# Fitting a minibinder to adenylate kinase

The surface covered by this 79-residue minibinder included glycine-containing loops, exposed arginines and a hydrophobic patch on adenylate kinase from *Methanothrix thermoacetophila*.

Target sequence: MNIVLLGPPGSGKGTQAKMIAEKFNVKHISTGDILREHVRNGTELGKEAKKYMDAGQLVPDSILIGIIKDRLSKPDVAGGYMLDGYPRTIPQAEALDKILPELKQKIDVVLNIDVPDEELVRRLSGRRMCKCGRSYHIIFNPPKVPGKCDECGGELYHRDDDKEEAILNRLKVYKQQTQPLIDYYTKAGLIANINGAGEINQIFDEISKVLSKFQ

Starting binder: DEENEEILRILFYQKSQAALSGDTEKLFEILEQIRSMGLSNEQYDSYILQVDDYIDEDSGAYTQYLIMFLLKLEEFKNQ

All structures were modelled, and their binding effects computed rather than measured. Each mutant was compared with its template, the best design so far. Mutated residues belong to the binder, and their contact partners to the target.

## Helices 3 and 4 and their connecting loop

The first mutant combined Q50A, D53F, S59D and L71D. Gln50 had touched target Tyr157, and Leu71 target Arg36, Val39 and Met53, while Asp53 and Ser59 made only glancing contacts. If tested, it should come out far behind the template. The binder shifted, and Asp59 hydrogen-bonded to target Gln92. Asp71 traded hydrophobic packing for a place between target Lys50 and the like-charged Asp54, plausibly a poor exchange.

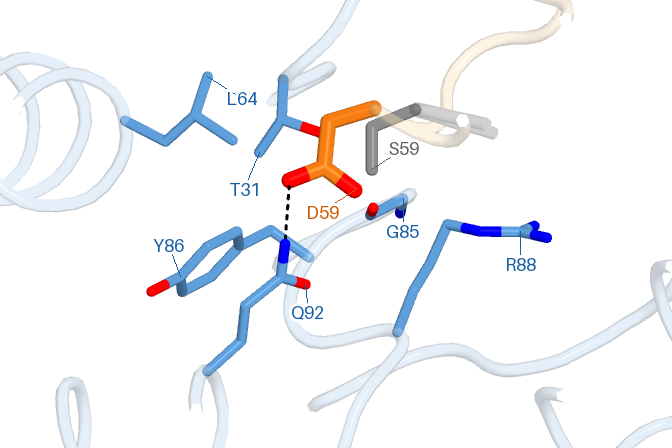
S59D near target Leu64, Gly85, Arg88 and Gln92, with the old side chain gray, the new one orange and target residues blue. Throughout, dashed lines are the polar contacts of just the one model drawn; the text counts only contacts that most of the models share.

Next came L49K, A61E, Y62E and K72H. Lys72 had paired with target Asp54 beside Lys50, Ala61 had touched Leu58, and Tyr62 had met Asp161 and Arg170. The prediction was slightly stronger binding, and this became the template. In a shifted pose, Glu61 made a backbone hydrogen bond to target Gln177. His72 hydrogen-bonded to Asp54, perhaps helping by escaping repulsion from Lys50.

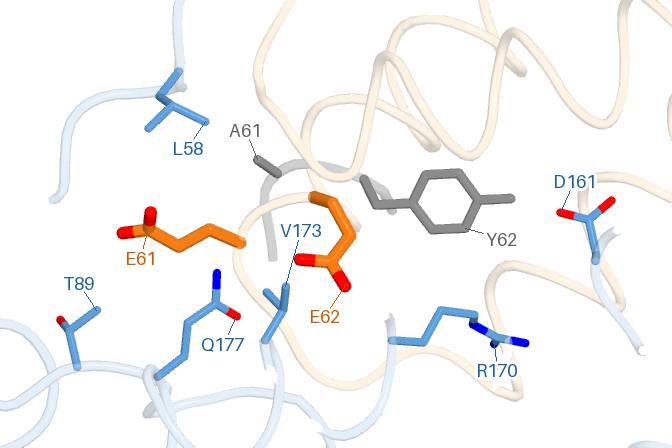
A61E and Y62E with target Leu58, Asp161, Arg170 and Gln177.

The binder was then altered by S59R, G60E, E61S and Q64L, at residues that had hydrogen-bonded to target Gly7, Arg88, Gln177 and Val59, respectively. Its predicted grip loosened. The pose moved, leaving Arg59 near target Arg159 and Arg170, and Glu60 near Asp84. These repulsions may have outweighed Glu60's salt bridge to Lys13.

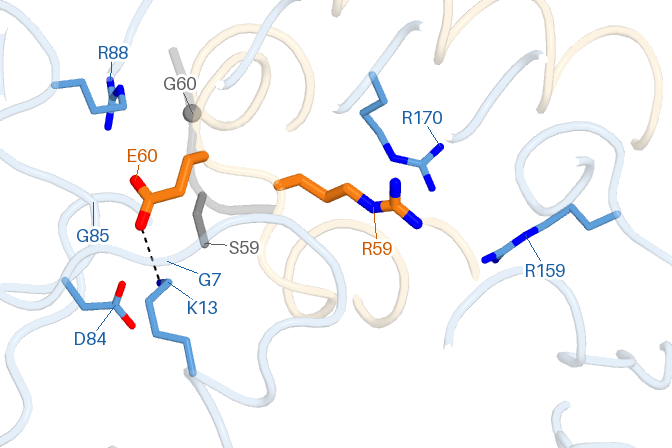
S59R and G60E near target Lys13, Asp84, Arg159 and Arg170, with the old binder laid onto the new pose.

## Side chains along the helices

E6R and I55A changed two residues without stable target contacts. In a test, this mutant should finish slightly ahead, so it became the template. Neither new residue engaged the target. Binder Glu74 gained a salt bridge to target Arg36, but the contacts offered no clear explanation.

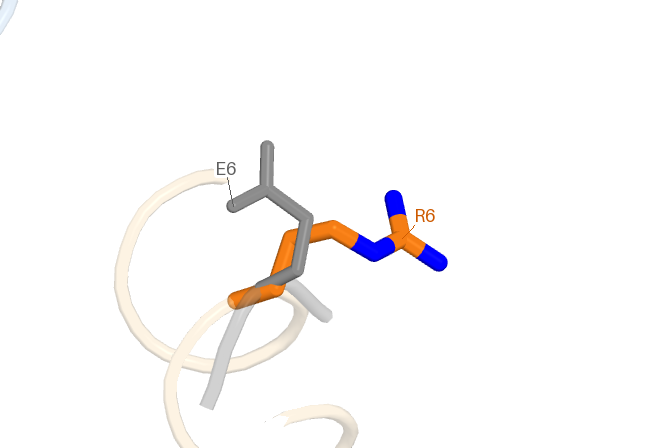
E6R, with no target residue close enough to draw.

M68I and L70F replaced residues resting on target Met53 and Arg36. The expectation was slightly weaker binding. Both replacements kept those partners, so the local contacts did not explain the difference.

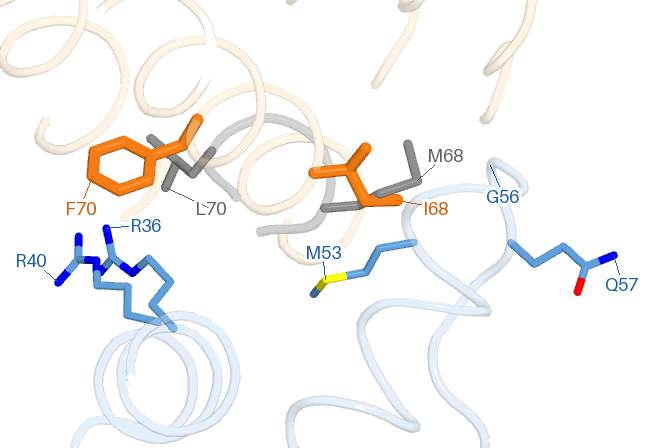
M68I and L70F with target Arg36, Arg40 and Met53.

T63A, I67E and M68I altered residues lying against target Arg88, Gly32 and Met53, respectively. The modelled grip tightened, and all three were carried forward. Glu67 added a salt bridge to target Arg36, Ile68 reached Leu58 as well as Met53, and Ala63 only grazed Arg88. Charge pairing beside broader hydrophobic packing probably helped, though no mutation was tested alone.

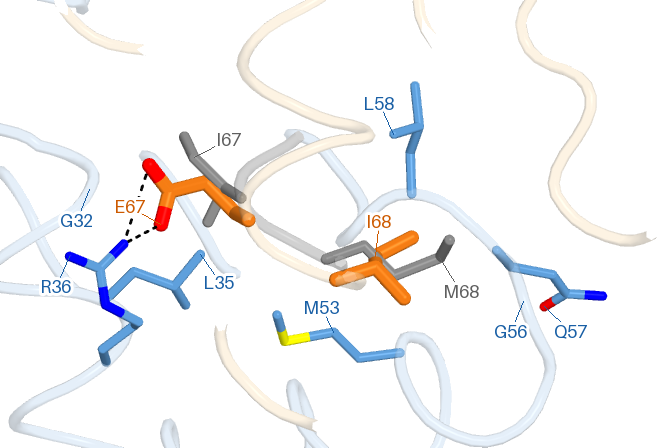
I67E and M68I with target Gly32, Arg36, Met53 and Leu58.

## Around target Arg170

Another mutant carried D58N, E61A and E67I. Asp58 and Glu67 had formed salt bridges with target Arg170 and Arg36, while Glu61 lay against Thr89 and Gln177. If tested, it should trail the template. Asn58 still hydrogen-bonded to Arg170 and Ile67 touched Arg36, but both salt bridges were gone, suggesting that these arginines preferred charged partners.

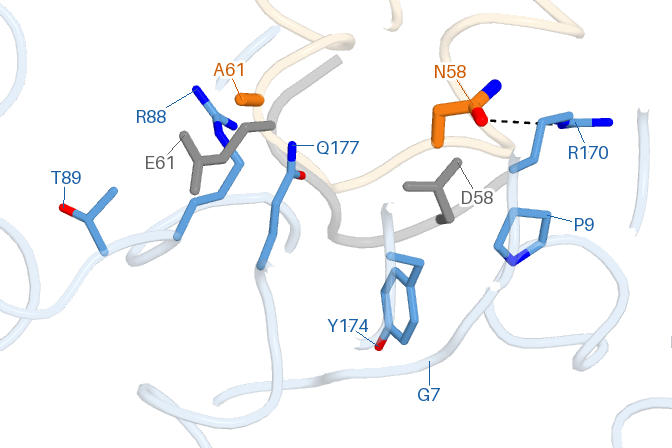
D58N and E61A with target Pro9, Thr89, Arg170 and Gln177.

D58S, E61A and I68M revisited two of those acids, along with the isoleucine covering target Met53 and Leu58. Much weaker binding was predicted. Ser58 made only a hydrogen bond to target Arg170, Ala61 moved to Leu58, and Met68 retained only Met53. Losing both charge pairing and packing was a likely cause.

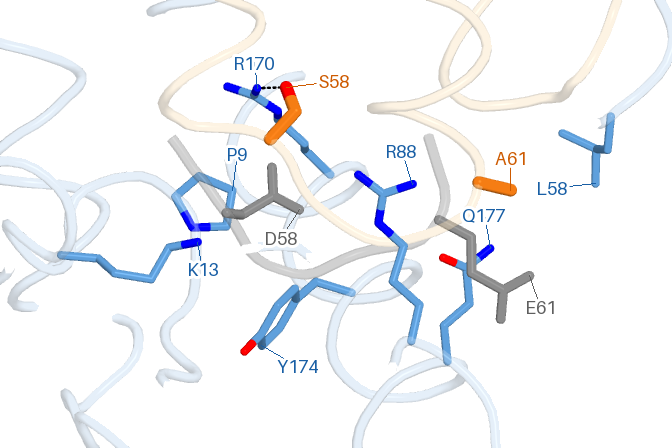
D58S and E61A with target Pro9, Leu58, Arg170 and Gln177.

The template was next altered by Q17T, E57M and Q64Y. Gln17 had brushed target Asn169, Glu57 had bridged Arg127 and Arg170, and Gln64 had hydrogen-bonded to Gln92. The computed grip loosened greatly. The binder could not be placed reliably, so its new contacts were unknown. Removing an acid from between two arginines may have contributed.

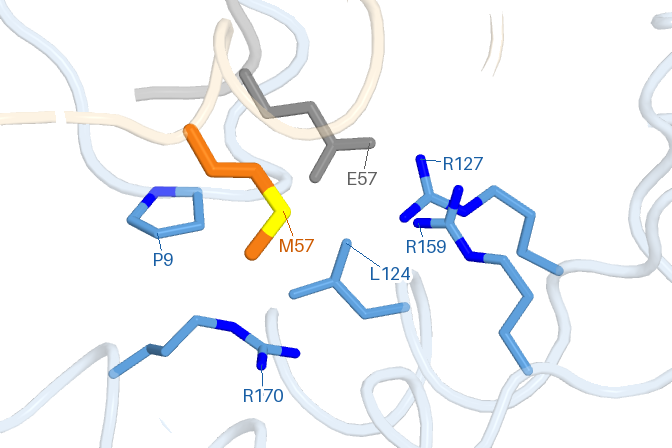
E57M with target Pro9, Arg127 and Arg170.

R9K, L20F and E62F followed. Arg9 had touched target Tyr157, Leu20 had touched Arg170 and Val173, and Glu62 had paired with Arg170. Put to a test, this mutant should fall far behind. Lys9 and Phe20 kept the old partners, but Phe62 scarcely reached Arg170, again pointing to a lost salt bridge.

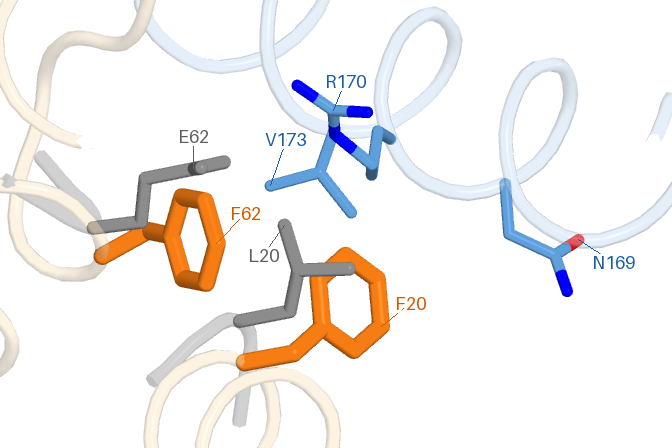
L20F and E62F with target Asn169, Arg170 and Val173.

## The binder loop and its flanks

In the mutant with E5Q, D56E and S59K, the old residues had contacted target Lys131, Lys13 and the Leu6–Gly7 segment, respectively. Binding was expected to weaken slightly. Gln5 stayed on Lys131, while Glu56 approached the like-charged target Asp33 and Asp84. Lys59 left Gly7 but paired with Asp84, which perhaps softened the loss.

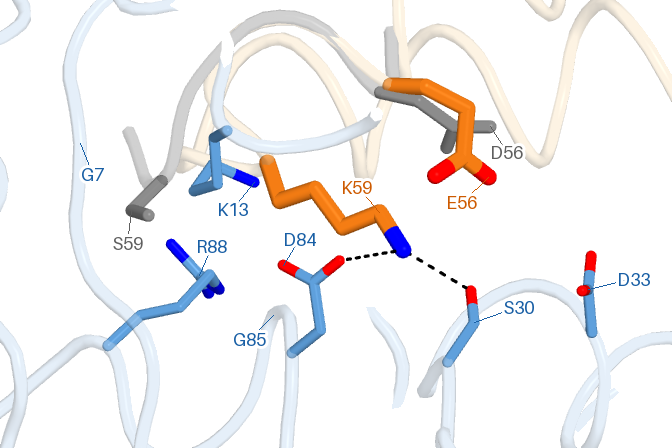
S59K and D56E with target Gly7, Lys13, Asp33 and Asp84.

S59T, E67T and L70S altered the serine bonded to target Gly7 and two partners of target Arg36. The predicted hold became far looser. Thr59 lay against Tyr174 instead, Thr67 touched Arg36 without a salt bridge, and Ser70 hardly reached it. A hydroxyl alone apparently could not preserve serine's fit, although the losses at Arg36 may also have mattered.

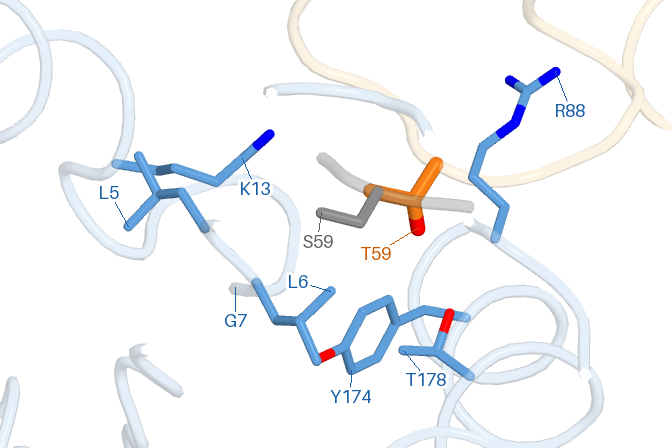
S59T with target Leu6, Gly7 and Tyr174.

Y54A and G60Q replaced a tyrosine engaging target Asp161 and Arg170 and a glycine whose backbone bonded to Arg88. If tested, the pair should land far behind the template. The binder shifted, with Ala54's backbone bonding to target Arg159 and Gln60 to Gln92. Losing either the ring's packing or glycine's backbone freedom could have been responsible.

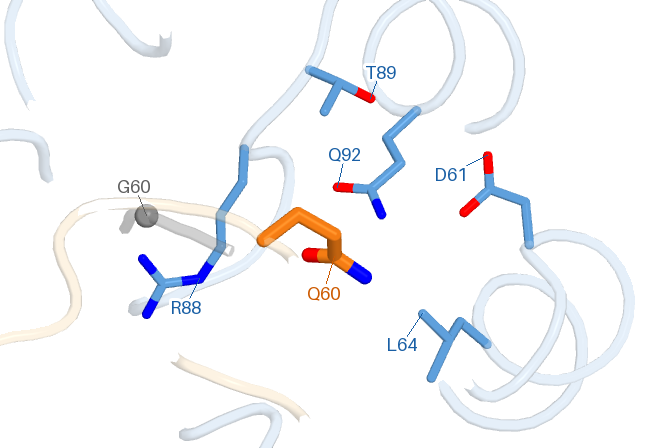
G60Q near target Arg88 and Gln92, with the old binder laid onto the new pose.

Y13H, S46K, Y54W and S59V came together. Both tyrosines had touched target Asp161, Ser46 had bonded to the Lys131 and Cys132 backbone, and Ser59 to Gly7. The forecast was much weaker binding. Trp54 spread over more target surface but lost the hydrogen bonds to Arg170, while His13 lost Asp161, Lys46 lost Cys132 and Val59 left Gly7. Extra bulk seemingly could not replace specific polar contacts.

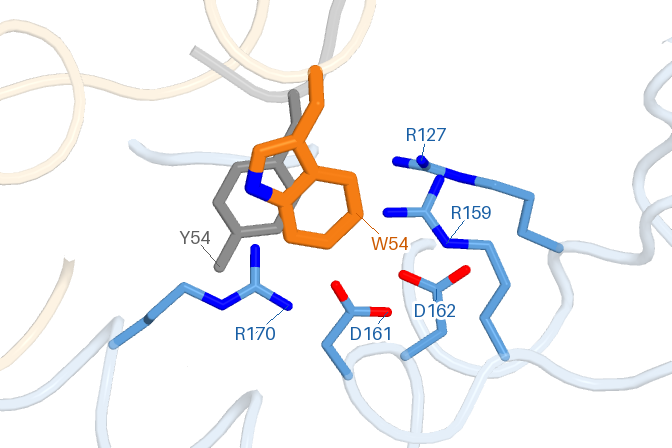
Y54W with target Arg127, Arg159, Asp161, Asp162 and Arg170.

The binder was also altered by F12E, S59F, E62Y and L70Y. Phe12 had covered target Arg159 and Asp161, and the others had contacted Gly7, Arg170 and Arg36, respectively. Its modelled grip slackened sharply. Glu12 paired with Arg159 but sat near Asp161, and Phe59 moved toward target Val173 and Tyr174. Tyr62 lacked the salt bridge and Tyr70 had no lasting partner, so several losses probably added up.

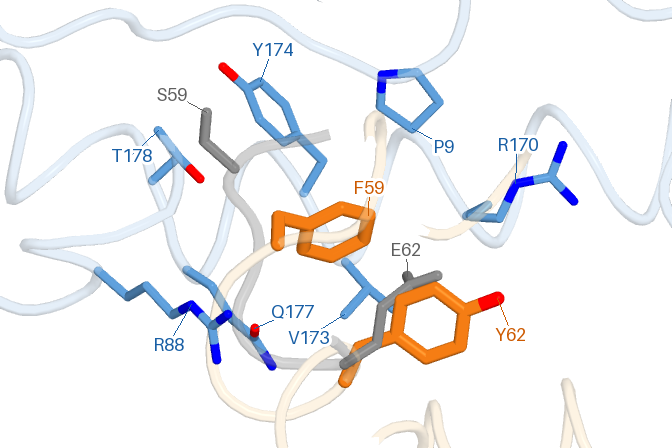
S59F and E62Y with target Pro9, Arg170, Val173 and Tyr174.

T24S, S46N, Q50N and D58S changed partners of target Gly56, Cys132, Tyr157 and Arg170, respectively. In a test, this mutant should come out behind. Ser24 kept its contacts, but Asn46 and Asn50 lost hydrogen bonds, and Ser58 met Arg170 without a salt bridge. Binder Ser59 also lost its backbone pairing with target Gly7, suggesting that Asp58 had helped seat the loop.

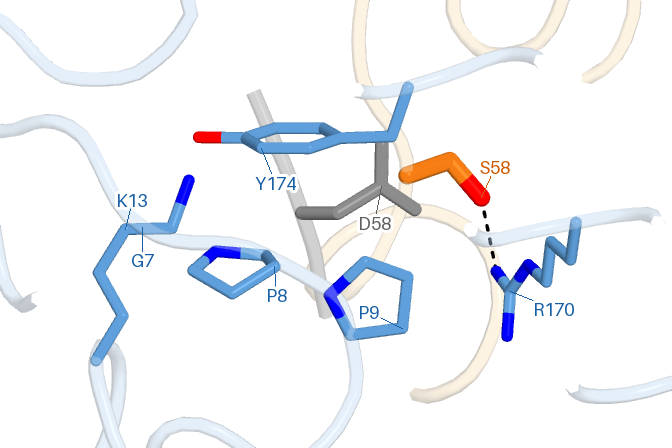
D58S with target Gly7, Pro8, Pro9, Arg170 and Tyr174.

## The whole interface

The best design carried E6R, L49K, I55A, A61E, Y62E, T63A, I67E, M68I and K72H. It was predicted to bind far better than the starting binder, with a confidently modelled interface.

Final binder: DEENERILRILFYQKSQAALSGDTEKLFEILEQIRSMGLSNEQYDSYIKQVDDYADEDSGEEAQYLEIFLLHLEEFKNQ

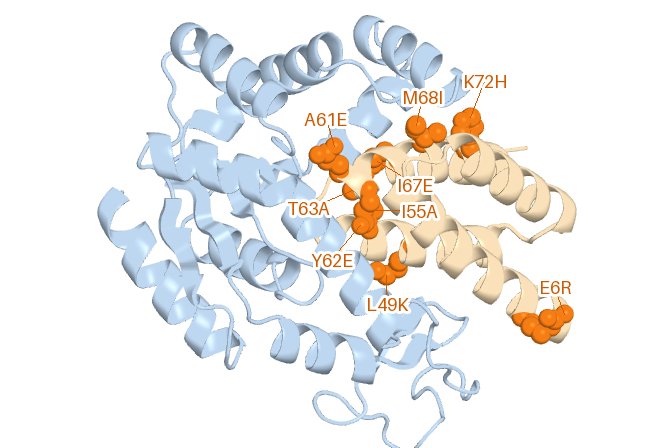
The final complex, with the target pale blue, the binder pale orange and side chains differing from the start as orange spheres.

The predictions favored acids facing the target's arginines: binder Glu57, Asp58 and Glu62 around Arg170, and Glu67 and Glu74 at Arg36. They also favored a compact loop, with Ser59 against target Gly7 and Gly60 at Arg88. Binder Tyr54 supplied both packing and hydrogen bonding at Arg170, while aliphatic Ile68 and Leu71 covered the patch formed by target Val39, Met53 and Leu58.

Because mutations came in groups, these preferences remained inferences. On that basis, the changes to avoid were neutralizing the acids facing Arg170 and Arg36, enlarging binder residues 59 or 60, replacing Tyr54, and putting a charge at position 71.